Q: What chemical problem does this site on a SWIM zinc finger family protein from Mycoplasmatota pose?

A: It mixes lysines and arginines with aromatic and aliphatic side chains, so a binder must cover greasy surface while accommodating the charges beside it. The structures and changes in binding discussed here are all computed, not measured.

Q: The target sequence is: MGLKELSSYRSMWKGYDYYIQGNVLEIEKLNDQEFNAKVRNDENKIYNIHLDLNHPRKSTCNCPPADGRRVICKHMVSSYFAIFPEKAKEYIEEIERYEKEEEERFQQTINNNARRTNKRH

The starting design, a 64-residue minibinder, is: SPPEDEDMDEEEREMQEEVDRYADELEAAGDEEAANIAMPFMFGHGPEVARELAEELLERARRS

The predicted pose of the binder on its target:
Amino acid sequence: MGLKELSSYRSMWKGYDYYIQGNVLEIEKLNDQEFNAKVRNDENKIYNIHLDLNHPRKSTCNCPPADGRRVICKHMVSSYFAIFPEKAKEYIEEIERYEKEEEERFQQTINNNARRTNKRH
Amino acid sequence: SPPEDEDMDEEEREMQEEVDRYADELEAAGDEEAANIAMPFMFGHGPEVARELAEELLERARRS
Repeated sequence: MGLKELSSYRSMWKGYDYYIQGNVLEIEKLNDQEFNAKVRNDENKIYNIHLDLNHPRKSTCNCPPADGRRVICKHMVSSYFAIFPEKAKEYIEEIERYEKEEEERFQQTINNNARRTNKRH
Repeated sequence: SPPEDEDMDEEEREMQEEVDRYADELEAAGDEEAANIAMPFMFGHGPEVARELAEELLERARRS
């Protein structure tokens, strides 16, 4: 997964941030495939999430972007990470590896340009 | 003004809707992976990667 794809899917990395900050207040396991969650926003408003792992498109959140729509918001992502913390670890490790590779590539570009003189004439 | 967490990028929403349409097609064909494509966090991927996976699965289904 490239940096462009990661940055254009803001709900995923915002959901990770929400999870790490402890904004997932409650998880209720209904069965092996379904969960309810409560997620607090930056204004301490609490949103209610229902996750259906067998039919993910039936999952819901009552936040304005997701209420009545089939979209995946950051509150749903944060709930998923709270249920499956190993997936959150895999996610952040992939981002950190990609950022390190990009930094190394940038340093090689700088070093190569510094060796080239601008004395073409 | 609305809280930051109620903000969703129009480009992200449009990409999620495209993935949802692909998931509808795969589900109609009986492919159990359709649900996973529609929920990118279930795959650990973004909508662009999910779309590419859906296209590959549909192509494979057409060949069988």

Each mutant is compared with its parent, the best design so far. Does P3L/A35K hurt binding?

A: No, it is predicted to be essentially neutral, so the parent stays. Lys35 in the binder's second helix gains a hydrogen bond to target Asn54, without evident benefit. Leu3, in the opening loop, finds no lasting partner.

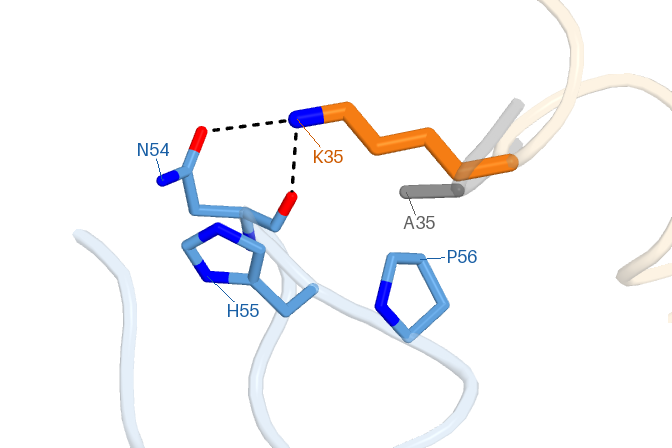
A35K near target Asn54, His55 and Pro56, with the old side chain gray, the new one orange and target residues blue. Dashes in these pictures mark polar contacts in a single prediction; the text goes by what most predictions agree on, which may be fewer bonds.

Q: Is R13N/A23T/E48F worse than the parent?

A: Yes, it is predicted to be worse, with no reliable pose. In the parent, Ala23 of the first helix rests against target Arg57, while Arg13 and Glu48 only graze the target. Branched threonine may fit poorly there, but no replacement can be singled out.

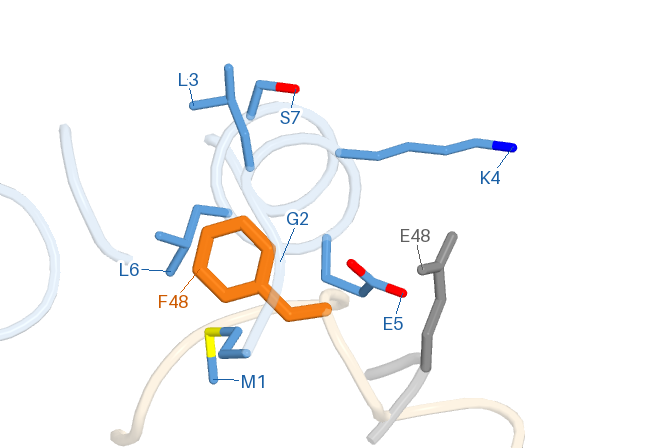
E48F, laid onto the parent's pose, near target Lys4, Glu5 and Ser7.

Q: Verdict on E4N/A38S?

A: Neutral in the predictions, and not kept. Asn4 removes a negative charge near target Asp42, and Ser38 merely brushes target Arg57. That repulsion may cost little in an exposed loop.

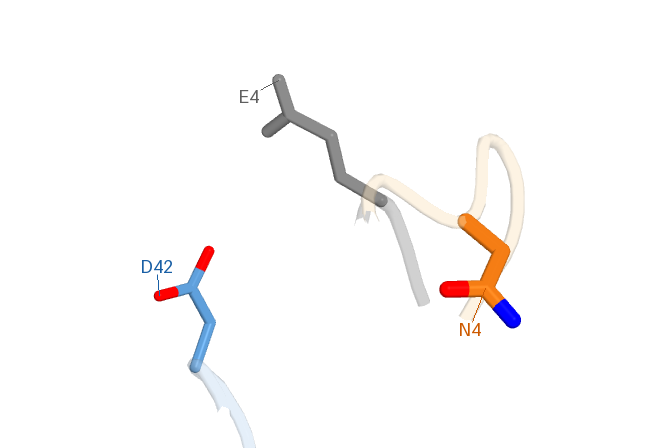
E4N with target Asp42.

Q: Assume E4A/E6L/E12R is introduced. Is binding predicted to drop?

A: Yes, steeply, and no trustworthy pose emerges. The parent's Glu6 hydrogen-bonds to target Tyr47, and Glu12 to target Ser11 and nearby backbone. Losing those bonds could matter, though the three replacements cannot be separated.

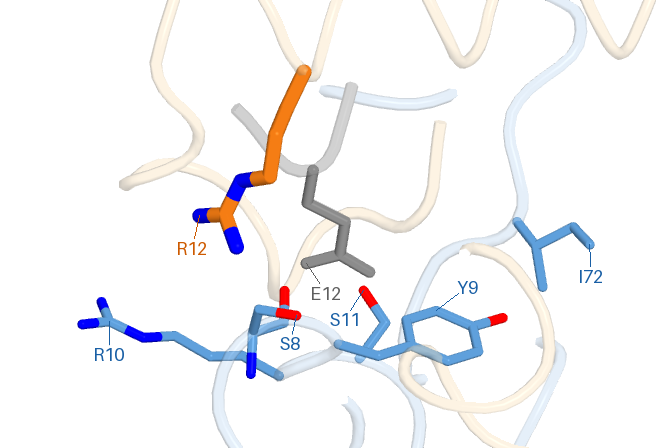
E12R, laid onto the parent's pose, near target Tyr9, Arg10 and Ser11.

Q: Would D5E/M39F/P40M hurt binding?

A: No, it is predicted to help greatly, and this becomes the parent. In the second helix, Phe39 keeps methionine's contacts with target Pro56 and Ile72 and adds Arg57 and Arg70. Met40 reaches target Leu53, Pro56 and Tyr80, where proline made no lasting contact. Glu5 keeps a hydrogen bond to target Tyr18 and forms a salt bridge with Lys74, though it gives up His75 and approaches the like-charged Asp42.

The pose shifts, bringing binder Phe43 against target Leu51 and Met76. Broader hydrophobic burial is a plausible cause, as is removing a proline from a helix, but the credit is shared.

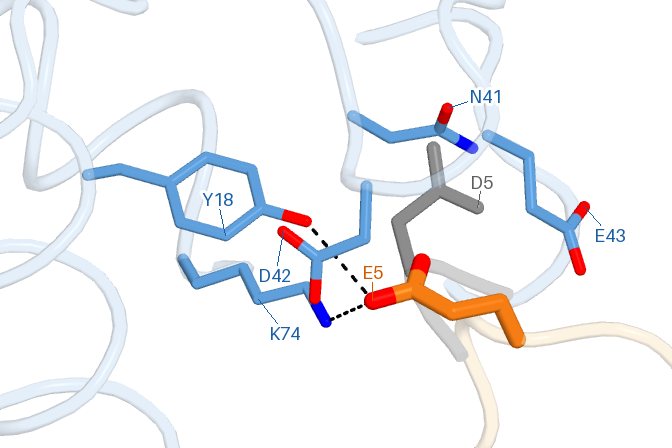
D5E, with the old binder laid onto the new pose, near target Tyr18, Asp42 and Lys74.

Q: Does P3S/Q16K bind less well than this parent?

A: Yes, far less well by prediction, without a dependable pose. Pro3 has no steady partner, whereas Gln16 in the first helix lies against target Val71 and Ile72 and hydrogen-bonds to the Ile72 backbone. Lysine may be a poor substitute for that neutral amide.

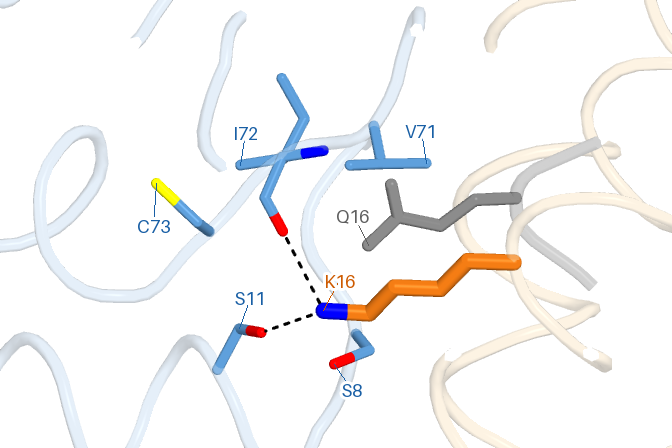
Q16K near target Val71, Ile72 and Cys73.

Q: Your verdict on M8F/Q16M/E32Q?

A: Strongly detrimental, the predictions say. Phe8 touches the same target residues as methionine: Pro65, Val71 and Cys73. Met16 preserves the packing but loses the backbone hydrogen bond. Gln32 loses its predecessor's bond to target His55, and binder Glu5 lets go of Tyr18. Both mutants lacking Gln16 fare badly, which suggests its amide matters, though neither isolates it.

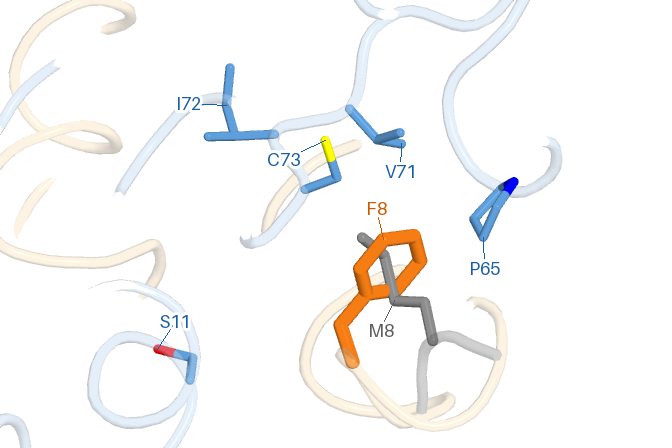
M8F near target Pro65, Val71 and Cys73.

Q: Suppose E12K/D20N goes in. Does predicted binding fall?

A: No, it rises, and both replacements are carried forward. In the first helix, Asn20 trades salt bridges with target Arg57 and Arg70 for a hydrogen bond to the Arg70 backbone. Lys12 rests against target Ser11 without glutamate's hydrogen bonds. As the pose shifts, binder Phe43 gains target Val77 and binder His45 bonds to Ser8. Better seating may outweigh the lost charge pairs.

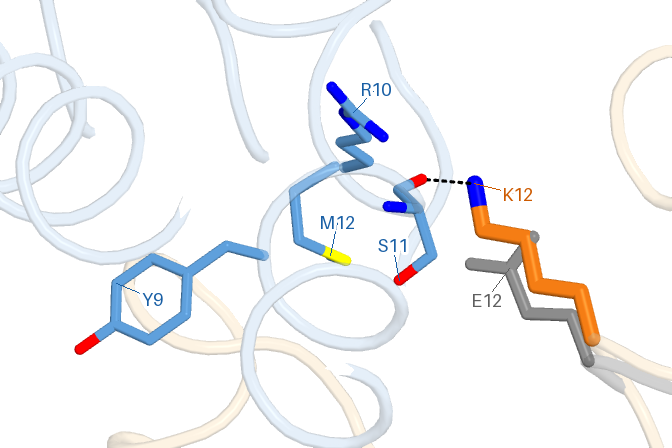
E12K near target Tyr9, Arg10, Ser11 and Met12.

Q: Does P3L/F41A harm binding?

A: Yes, predicted binding suffers. Leu3 only skims target Glu43, and neither phenylalanine nor alanine at binder position 41 holds the target in this pose. Binder Met8 slips off target Val71, but the contacts explain little. Phe41 might support the binder's own fold.

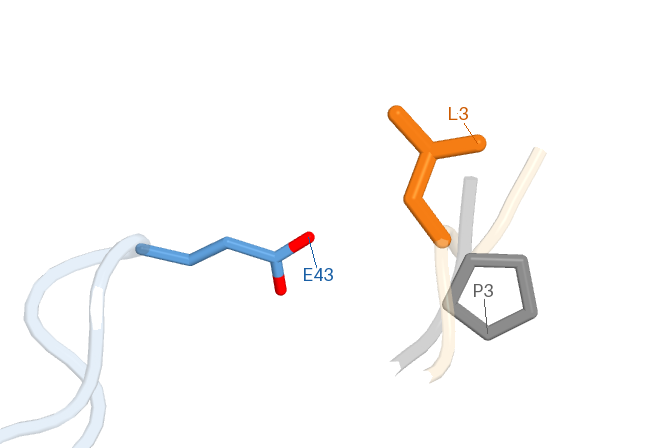
P3L with target Glu43.

Q: Is P3L/E6G/D7G weaker than the parent?

A: Yes, it is expected to be much weaker, and its pose is uncertain. Of these loop residues, only Asp7 has a steady partner in the parent, a salt bridge with target Lys14. Removing it and adding two flexible glycines could unsettle the loop.

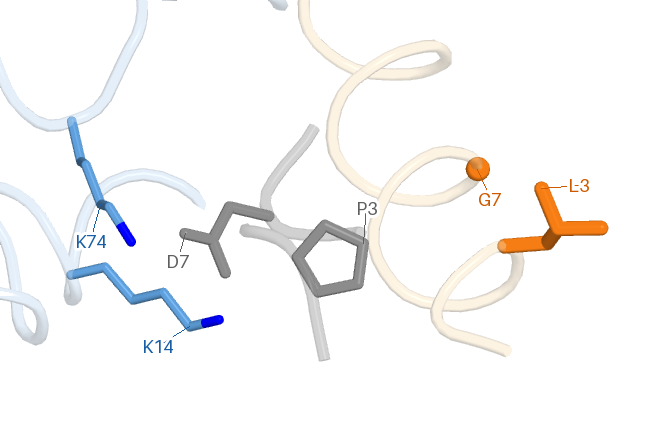
P3L and D7G, laid onto the parent's pose, with target Lys14 and Lys74.

Q: What is the verdict on G44T?

A: Detrimental, as modelled. Gly44 in the second helix lightly touches target Tyr9, Tyr80, Phe81 and Tyr91. Threonine presses against Tyr80, yet the added contact does not pay. There may be too little room for a branched side chain beside these rings.

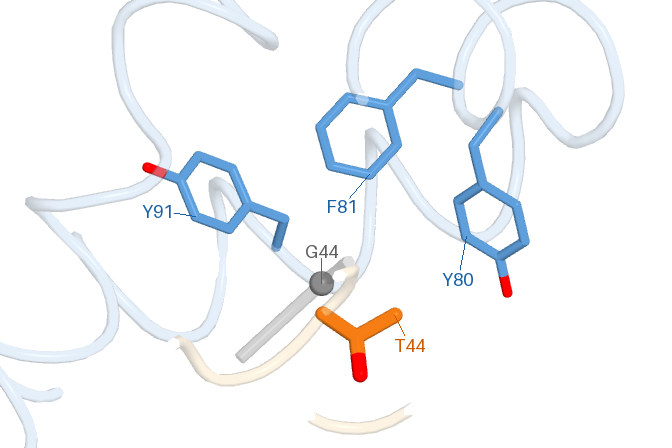
G44T near target Tyr80, Phe81 and Tyr91.

Q: With D7G alone, is binding predicted to drop?

A: Yes, sharply. The salt bridge to target Lys14 disappears, and glycine just grazes Pro65 and Lys74. Farther away, binder His45 and Val49 lose contacts with target Tyr9. This single replacement suggests that Asp7 anchors the loop and helps position the whole binder.

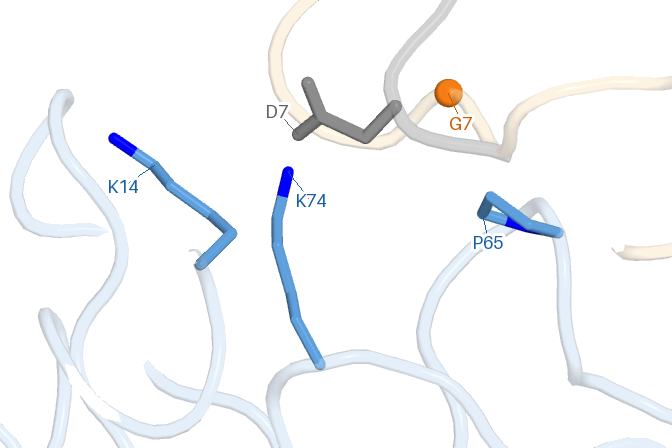
D7G near target Lys14, Pro65 and Lys74.

Q: Would E6G/M42L cost binding?

A: Yes, the predicted loss is large, and no convincing pose remains. The parent's Met42, in the second helix, lies against target Ile72, while Glu6 has no stable partner. This pair alone cannot distinguish altered packing from a looser loop.

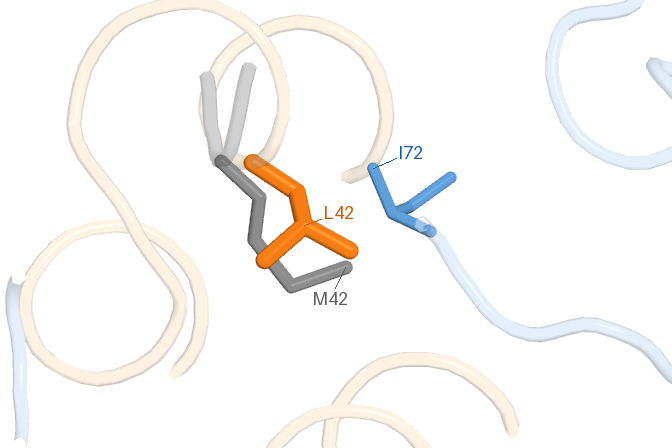
M42L with target Ile72.

Q: Is M42L by itself worse than the parent?

A: No, it is predicted to be better and becomes the parent. Leucine covers target Ile72 as methionine does, perhaps more snugly and with less flexibility to lose. Binder Glu5 gains a salt bridge with target Lys74 and contacts with Pro65 and His75. Two like-charge approaches also vanish, binder Glu4 to target Asp42 and binder Arg13 to target Arg69. This points to E6G as the liability in the previous pair.

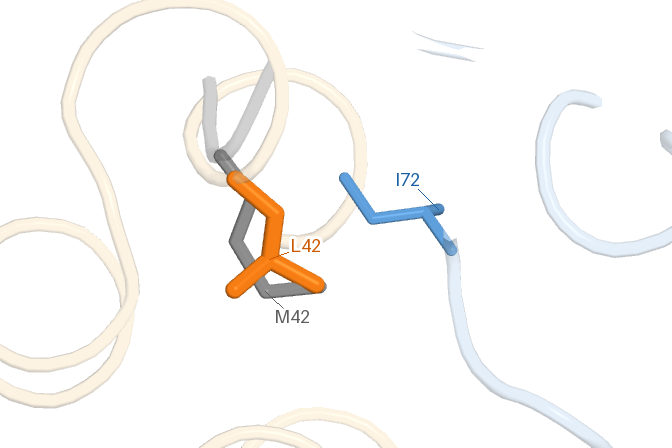
M42L beside target Ile72.

Q: Verdict on F39K/P47F?

A: Highly detrimental by prediction, with no credible pose. The parent's Phe39 covers target Pro56, Arg57 and Ile72, so lysine would put a positive charge beside arginine and hydrophobic surface. Pro47, in the third helix, sits against target Ser8 and Ser11, where phenylalanine may be too bulky. Either could be responsible.

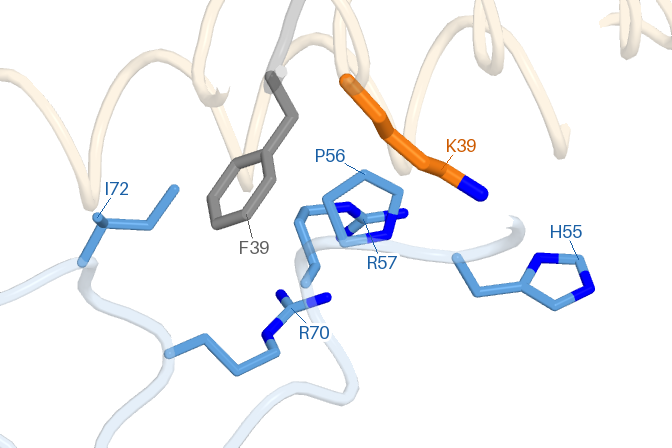
F39K near target Pro56, Arg57, Arg70 and Ile72.

Q: Assume D7G/A23K/L42M is introduced. Should binding drop?

A: Yes, it is predicted to drop a long way, leaving the pose unresolved. The parent's Asp7 touches target Lys14 and hydrogen-bonds to the Lys74 backbone. Glycine removes that side chain, Lys23 puts a positive charge where alanine meets target Arg57, and Met42 undoes a favorable replacement. All three could contribute.

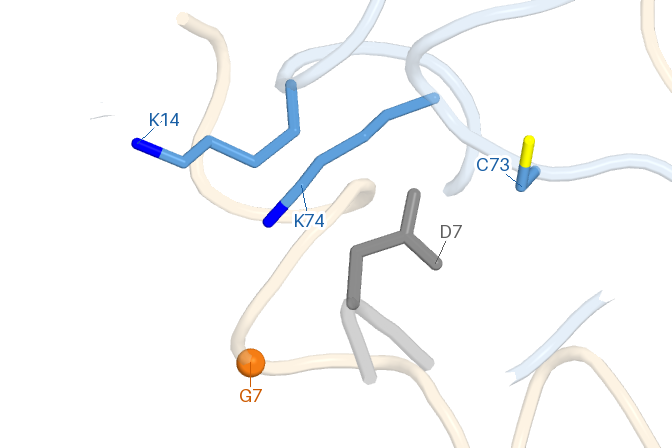
D7G, laid onto the parent's pose, near target Lys14, Cys73 and Lys74.

Q: Which design is best overall?

A: The one carrying D5E/E12K/D20N/M39F/P40M/M42L, predicted to bind far better than the start, with a confidently modelled interface.

Its sequence is: SPPEEEDMDEEKREMQEEVNRYADELEAAGDEEAANIAFMFLFGHGPEVARELAEELLERARRS

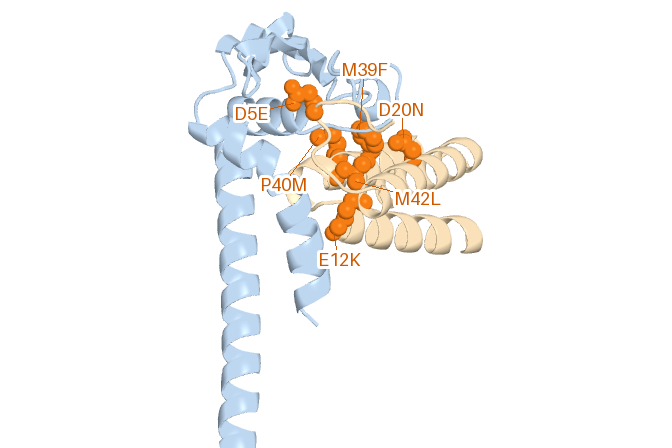
The final complex, with the target pale blue, the binder pale orange and side chains differing from the start as orange spheres.

Q: What does this target want from a binder?

A: The predictions favor a hydrophobic second helix, with Phe39, Met40, Leu42 and Phe43 together covering target Pro56, Ile72, Met76 and Tyr80. Around it they favor acidic binder residues facing target bases: Glu5 and Asp7 by Lys74 and Lys14, Asp24 by Arg57 and Arg70, and Glu27 by Arg57. The binder's neutral amides, Gln16 and Asn20, bond to target backbone, while its residues 45 to 49 settle around target Ser8 and Tyr9.

They disfavor glycine at binder position 7, probably also at 6, and threonine in place of Gly44. Less certainly, since these come only in combinations, they argue against replacing Gln16 or Phe41, or placing lysine beside target Arg57.